# A minibinder against a bacterial class I SAM-dependent methyltransferase

## The starting interface

The starting design was a 65-residue minibinder, modelled with one strand paired to a strand of a bacterial class I SAM-dependent methyltransferase and with its helices against the neighbouring surfaces.

Target sequence: DLEKYKDSFDILYLEGGILHYFNDIDKFMAILFLILKSGGKMILSDYHPIKRCIGSDLKYTPNYFDSEFHNGELAYKQYFEKSEQQKFPDVCIRHYTLSEIINSVLNAGFTLNSFDEHRGWNNENIPWEFTILAMK

Starting binder sequence: MYIAYDDEGNRILFIKYLAQLQMLLSAAIDLGFDTEGLYKKEFPDSTEEDQKEALELFRLIKENV

A model of the two together, with the target as the first chain:
């Protein structure tokens, strides 16, 4: 019943490394387009795909084009009793290239207003995060 | 994921670094665990209705994506 949420928000604000929890980025962006009002804005900031490929030792891991689904552990389980913690399932993670991210925004129908890349605090010569400003 | 409003009354959907928490809360509800205290701690500025709506929307997105 996603239609219930059609044109429901003036602003969508995404940040903090969330894209990899959505296993079909084209469908995800199509949903975001549906629920944003006409004239609304999307602000999308996330970890840069290059950042994932470079470790703290500045060595490149050749995993940029890895489109496989991977298992991840749910964070924050410590808020529950220890007996409950072990019942939580793993989550499925899919990493995306920059082109997949940008094209998913365009293919959903957004107007892309800007794309910016940002350094991290310890990796000045590595793109750490990006920010997309888009409109419906 | 949570719903908030700015000073102009714009309705904002936040999908932030706490998306991991939303996935945890969704799994906890499916398992029958108590989530009320955790929701209030992590999203103190959202009403109960907005918290419910945000979780419902998150679960619908996850079902379709």
């Amino acid at each position: 019943d996603l239609e219930k949420y059609k044109d429901s928000f003036d602003i969508l604000y995404l940040e903090g490394g969330i894209l990899h929890y959505f296993n079909d980025i084209d469908k995800f962006m199509a949903i975001l387009f549906l629920i944003l009002k006409s004239g609304g804005k999307m602000i999308l900031s996330d970890y840069h795909p290059i950042k994932r490929c470079i470790g703290s030792d500045l060595k490149y891991t050749p995993n940029y084009f890895d489109s496989e689904f991977h298992n991840g552990e749910l964070a924050y389980k410590q808020y529950f009793e220890k007996s409950e913690q072990q019942k939580f399932p793993d989550v499925c993670i899919r990493h995306y290239t920059l082109s997949e991210i940008i094209n998913s925004v365009l293919n959903a129908g957004f107007t892309l207003n800007s794309f910016d890349e940002h350094r991290g605090w310890n990796n000045e010569n590595i793109p750490w995060e990006f920010t997309i400003l888009a409109m419906k | 994921m949570y719903i908030a409003y700015d000073d102009e009354g714009n309705r904002i959907l936040f999908i932030k670094y706490l998306a991991q928490l939303q996935m945890l809360l969704s799994a906890a509800i499916d398992l029958g665990f108590d989530t009320e205290g955790l929701y209030k701690k992590e999203f103190p500025d959202s009403t109960e209705e907005d918290q419910k709506e945000a979780l419902e929307l998150f679960r619908l997105i996850k079902e379709n994506v």

All structures and outcomes here were computed rather than measured, with each effect judged by comparing predicted interfaces.

On the binder's second strand, R11, L13 and I15 made backbone hydrogen bonds along the target from D10 to E15. The first helix, with M23, L24 and A27, lay against a largely nonpolar patch that included target Y21, L74, Y76, F80 and F88. The second helix reached target Y79, and the third covered target Y5, F9, F22 and F28. Each trial was made on the best design so far, called the template, and compared with it.

## The paired strand and flanking helices

Trial 1, I3->V/R11->Y/V65->F, was predicted to weaken binding. On the first strand, V3 still touched target F9. Y11 preserved the strand pairing but lacked arginine's hydrogen bond to the backbone of target S8. At the binder's C-terminus, F65 added target I31, while nearby F58 lost target F22 and E56 lost its hydrogen bond to target Y5. The ring may have displaced the third helix, but no substitution was tested alone. The starting design remained the template.

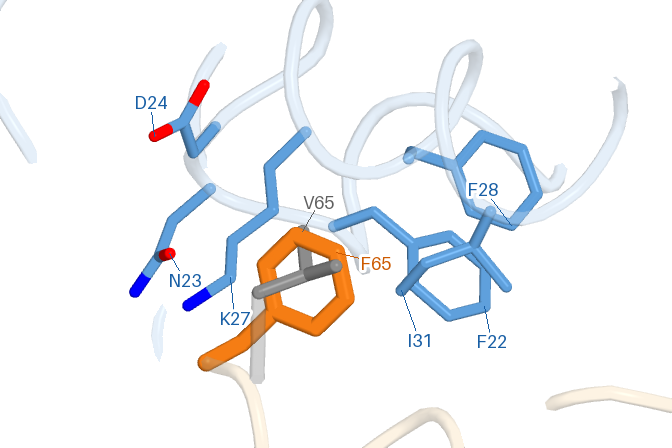
Binder V65->F beside target F22, K27, F28 and I31, with the old side chain in gray, the new one in orange and target residues in blue. Here and below, any dashes link polar atoms that lie close in one sampled model; some don't hold up in repeat predictions, and the text doesn't count them.

Trial 2, F14->M/A27->V/K41->Y, left computed binding about the same. On the strand, M14 rested against target Y13 as phenylalanine had. V27 in the first helix met the same target F88 and P89 as alanine, and position 41 in the second helix only grazed target Y79 with either side chain. None of the new side chains found a new partner, and the template was kept.

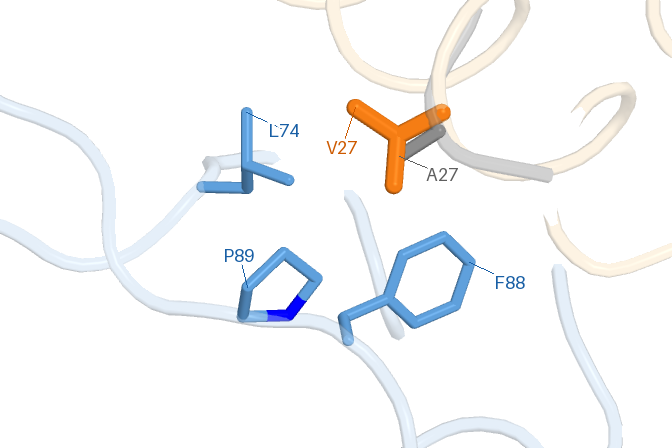
Binder A27->V with target L74, F88 and P89.

## The first helix and the target's aromatic patch

In trial 3, I15->V/L24->Y/L38->I, computed binding went up. V15 retained the backbone bonds to target Y13 and E15 and the nonpolar contacts with target L14 and I18. Y24 kept target L74 and F88 but lost Y76, K77 and F80. In the second helix, I38 had no consistent partner, whereas leucine had touched target Y79 and F80. Binder L31 did pick up target F80 and E84, but the contacts did not explain the gain. All three substitutions entered the template.

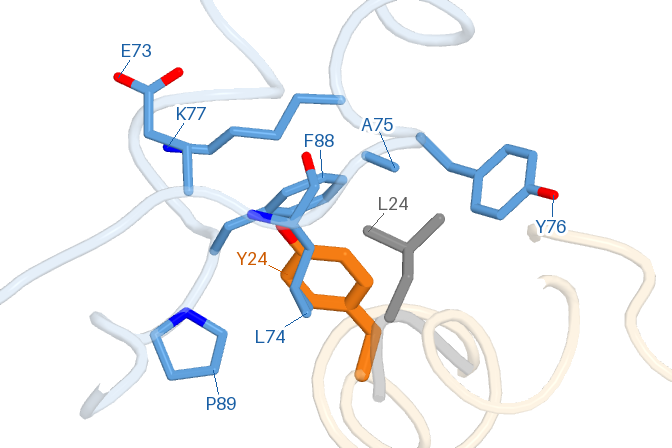
Binder L24->Y among target L74, Y76, K77 and F88.

Trial 4, K16->D/A19->V/F33->Y, was predicted to strengthen binding. Early in the first helix, V19 reached target I18 and Y21, where the template's alanine had made no lasting contact. In the loop after that helix, Y33 kept target F80, added F88 and hydrogen-bonded to target E84, a bond that phenylalanine's side chain cannot make.

D16, in the loop after the paired strand, put a negative charge near target E15, which would normally be unfavorable. The gains at positions 19 and 33 plausibly outweighed it, though their contributions were not separated. This design became the template.

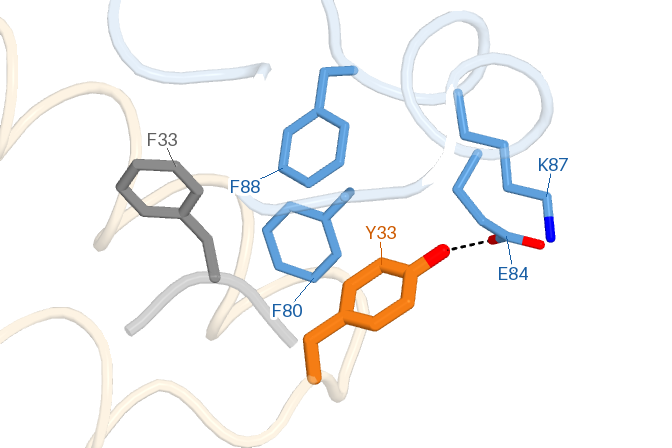
Binder F33->Y near target F80, E84, K87 and F88, with the old binder laid onto the new pose.

With V15->Y/M23->I/Y33->R in trial 5, computed binding went down sharply. Y15 held the strand pairing and reached target F28 but lost target I18. In the first helix, I23 touched target L74 in place of methionine's partners, Y21 and V91. R33 formed a salt bridge with target E84 but gave up target F88, and binder A27 and A28 lost target P89 and F88, respectively. The new charge pair apparently could not make up for poorer nonpolar packing, and the set was dropped.

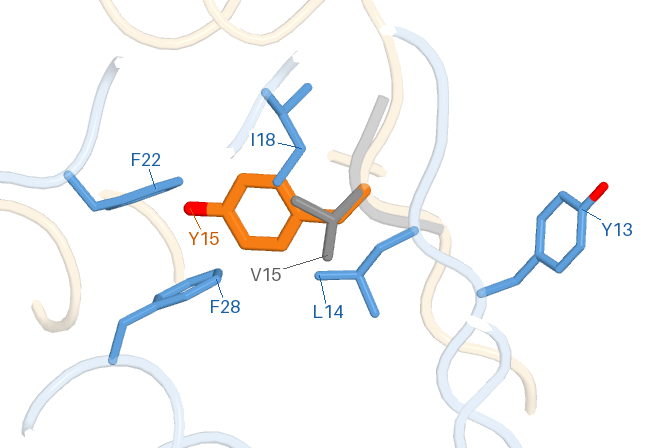
Binder V15->Y with target L14, I18, F22 and F28.

Trial 6, the lone reversion Y24->L, was expected to help. In the template's model, Y24 by now touched target L74, Y76, K77, F80 and F88, and leucine kept all but L74. Binder A28 gained target F80, while the hydrogen bond from Y33 moved to the backbone of target E84. The smaller, nonpolar leucine may have let the helix settle more comfortably among the target's rings. L24 was carried forward, and the result suggested that tyrosine had not driven the gain in trial 3.

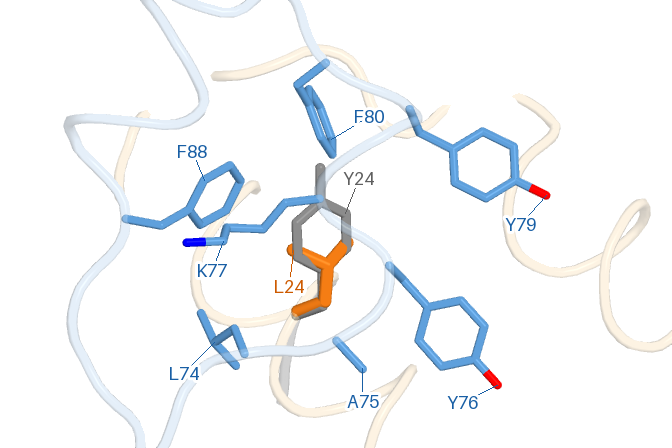
Binder Y24->L among target Y76, K77, F80 and F88.

## Side chains along the strand and helices

Trial 7, V15->I/S46->A/L60->E, was predicted to be harmless but brought no gain. I15 had the same partners as valine, including target L14, I18 and F22. Loop position 46 had no stable target contact before or after. In the third helix, E60 traded leucine's contact with target Y5 for a hydrogen bond to the backbone of target D1, possibly an even exchange. The template did not change.

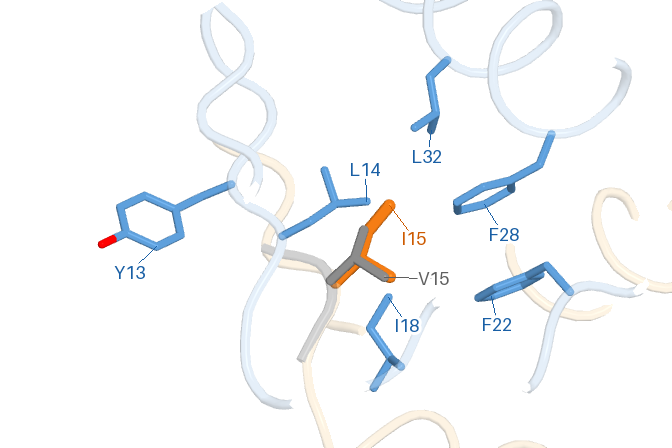
Binder V15->I facing target L14, I18, F22 and F28.

Computed binding held about level in trial 8, M23->F. The ring lay against target Y21 and V91, just as methionine had. Elsewhere, binder L31 and Y33 gained target K87, while F58 lost target F22 and K62 lost its hydrogen bond to target Y21. Position 23 seemed to accept either a flexible or an aromatic nonpolar side chain, and methionine stayed.

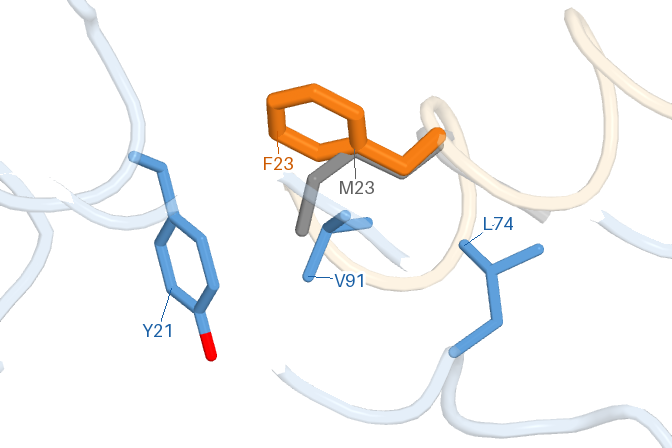
Binder M23->F beside target Y21, L74 and V91.

Trial 9, V15->I/L24->V/K41->E, was expected neither to help nor to hurt. Isoleucine again reproduced valine's contacts on the strand. The shorter V24 lost target F80 and gained L74, keeping Y76, K77 and F88. Position 41 touched target Y79 as either lysine or glutamate, which suggested that its charge mattered little. None of these substitutions was retained.

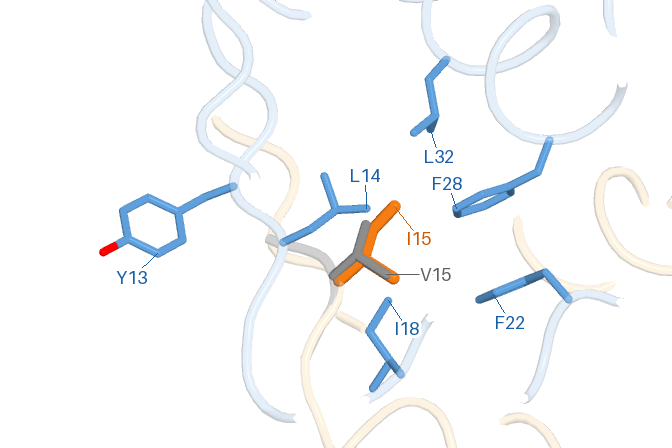
Binder V15->I with target Y13, L14, I18 and F22.

In trial 10, E53->N was predicted to be neutral. Glutamate in the third helix had leaned against target Y5, and asparagine added side-chain and backbone hydrogen bonds to that residue. Meanwhile, binder Y33 lost its bond to the backbone of target E84. New hydrogen bonds often just replace bonds to water, which may be why these brought no net benefit. The template kept E53.

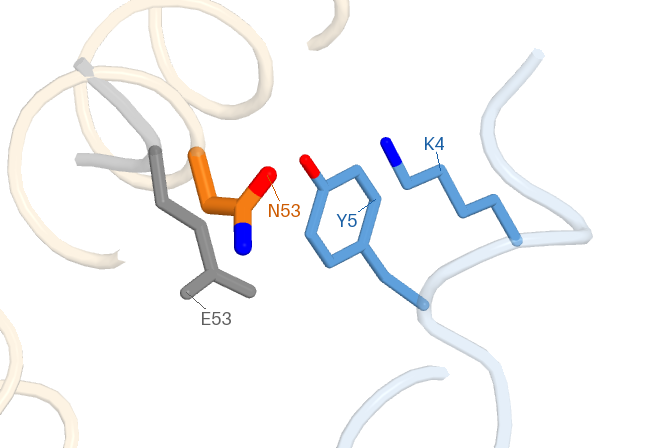
Binder E53->N next to target K4 and Y5.

Trial 11, F14->I, made little difference to computed binding. Isoleucine, whose branched shape suits a strand, touched target Y13 as phenylalanine had. Together with the methionine in trial 2, this suggested that the contact did not require an aromatic ring on the binder. F14 remained in place.

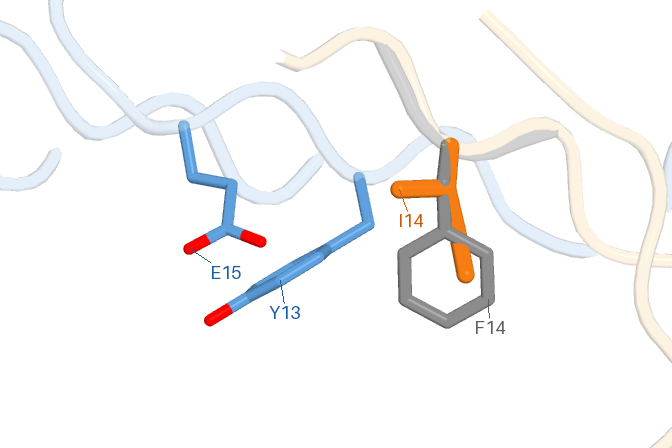
Binder F14->I beside target Y13 and E15.

## The helical faces and the C-terminus

Trial 12, Q20->T/L57->W/V65->W, was predicted to leave binding essentially unchanged. In the first helix, T20 still touched target Y21 but no longer hydrogen-bonded to it. In the third, W57 extended beyond target Y5 and F9 to S8 and I35, and the terminal W65 exchanged target F28 for K27 and I31. Binder E56 lost its salt bridge with target K4, and V19 lost target Y21. Added nonpolar surface may have balanced these losses, and the template stood.

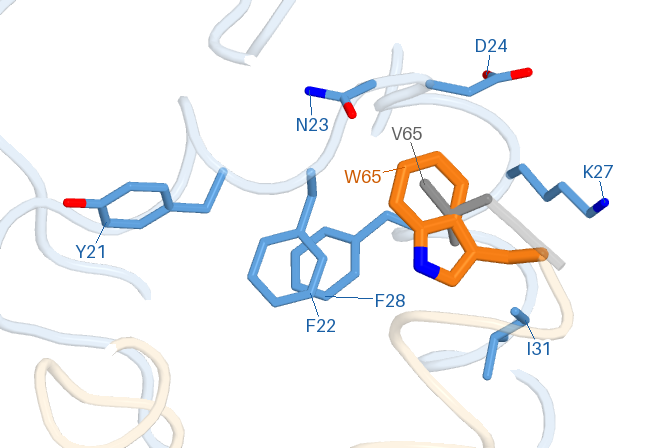
Binder V65->W near target F22, N23, D24, K27 and I31.

For D34->T/L60->V/K62->M in trial 13, computed binding stayed much the same. Loop position 34 only brushed target F80 with either residue. In the third helix, V60 kept leucine's contacts with target D1, L2 and Y5. M62 stayed against target F22 but could not donate lysine's hydrogen bond to the backbone of target Y21. That bond appeared dispensable in this combination, which was not carried forward.

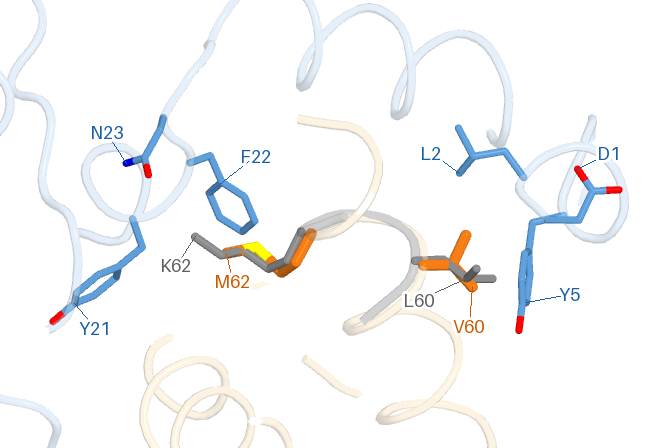
Binder L60->V/K62->M with target D1, L2, Y5, Y21 and F22.

Trial 14, L24->W/L31->M/K62->W, was expected to hurt. W24 gained target L74 and Q85 but lost K77, and M31, at the end of the same helix, added target K87 to F88. W62 lost both target F22 and the hydrogen bond to target Y21, which it now scarcely reached. Binder V15, V19 and A27 also lost target F22, Y21 and P89, respectively. The bulky tryptophans may have disturbed the surrounding fit, although no single substitution could be blamed. The template was retained.

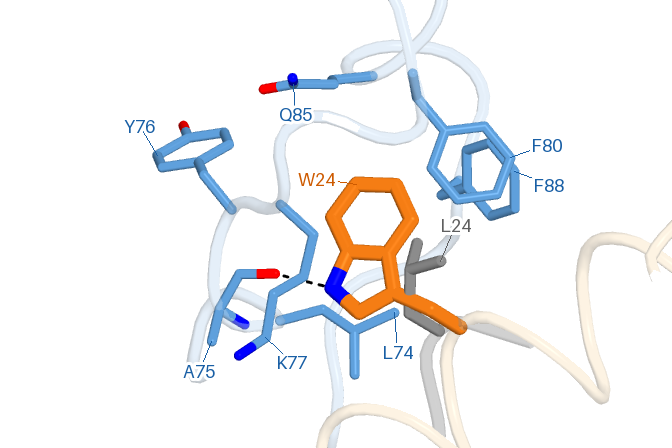
Binder L24->W among target L74, Y76, F80, Q85 and F88.

## The two faces of the paired strand

Trial 15, V15->Y on its own, was predicted to be harmful. Tyrosine preserved the backbone bonds and the contacts with target L14, I18 and F22, and it also reached target F28 and L32. Lost contacts therefore did not explain the result. More likely, the ring crowded this nonpolar pocket or buried its hydroxyl without a partner. The same substitution had probably contributed to the larger drop in trial 5. Valine stayed.

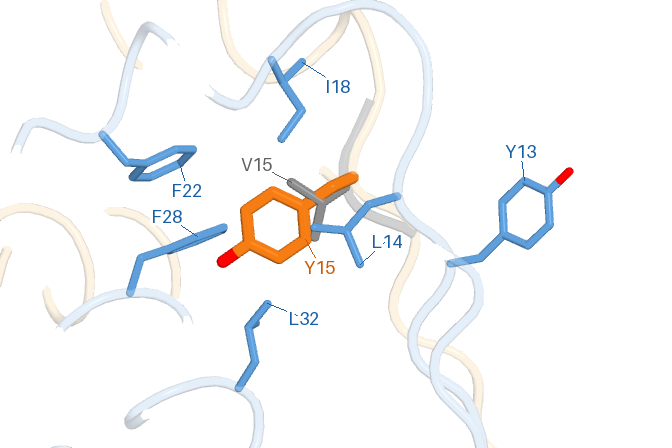
Binder V15->Y facing target L14, I18, F22, F28 and L32.

In trial 16, I12->V was predicted to be harmless, without being helpful. On the opposite face of the strand from position 15, valine touched target I11 as isoleucine had, so the extra methyl group seemed to contribute little. The template kept I12.

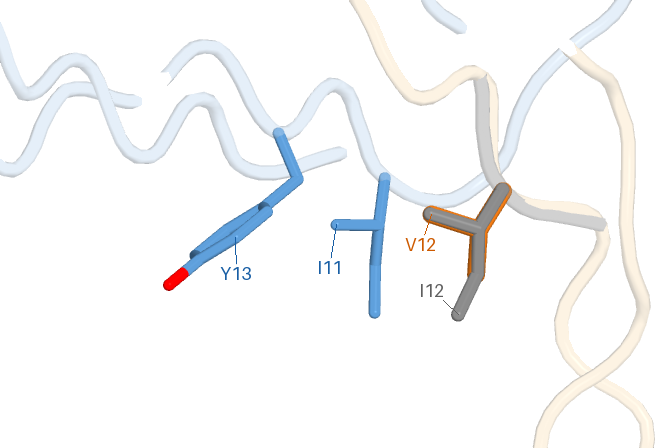
Binder I12->V beside target I11 and Y13.

## The whole interface

The best design was the template from trial 6, which differed from the start by I15->V/K16->D/A19->V/F33->Y/L38->I. Its predicted binding was far better than that of the starting design, and its interface was modelled with confidence.

Final binder sequence: MYIAYDDEGNRILFVDYLVQLQMLLSAAIDLGYDTEGIYKKEFPDSTEEDQKEALELFRLIKENV

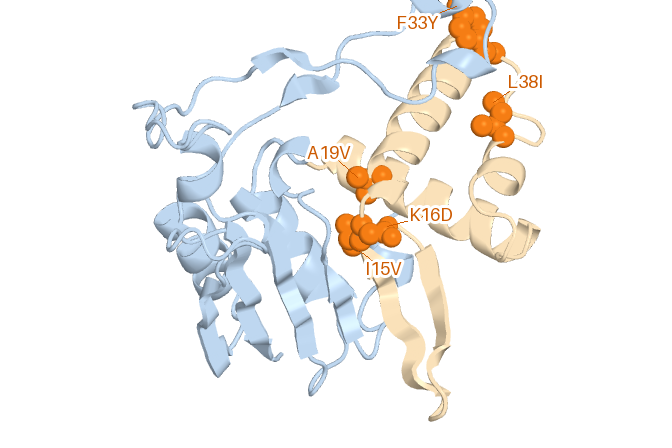
The final complex, with the target in pale blue, the binder in pale orange and the side chains that differ from the start as orange spheres.

The predictions favored a binder that paired with the target's strand through the backbones of positions 11, 13 and 15 and placed a compact, branched side chain, valine or isoleucine, at 15. In the first helix they preferred leucine to tyrosine at 24, against target Y76, F80 and F88, and accepted methionine or phenylalanine at 23. Valine at 19, against target I18 and Y21, and tyrosine at 33, against target F80, E84 and F88, were favored as part of a set. D16 and I38 also arrived in sets, with no evidence of a benefit of their own.

In the third helix, nonpolar L57 and I61 covered target Y5, F9, F22 and F28, and no trial that added bulk or hydrogen bonds along that helix improved computed binding. Binder positions 12, 14, 41, 53 and 60 tolerated the alternatives tried. The clearest thing to avoid was tyrosine at 15. Less certainly, the predictions disfavored the sets containing tryptophans at 24 and 62, isoleucine at 23 with arginine at 33, and tyrosine at 11 with phenylalanine at 65. Overall, they favored moderately sized nonpolar side chains fitted among the target's aromatic rings, and gave no reward for simply reaching more target residues.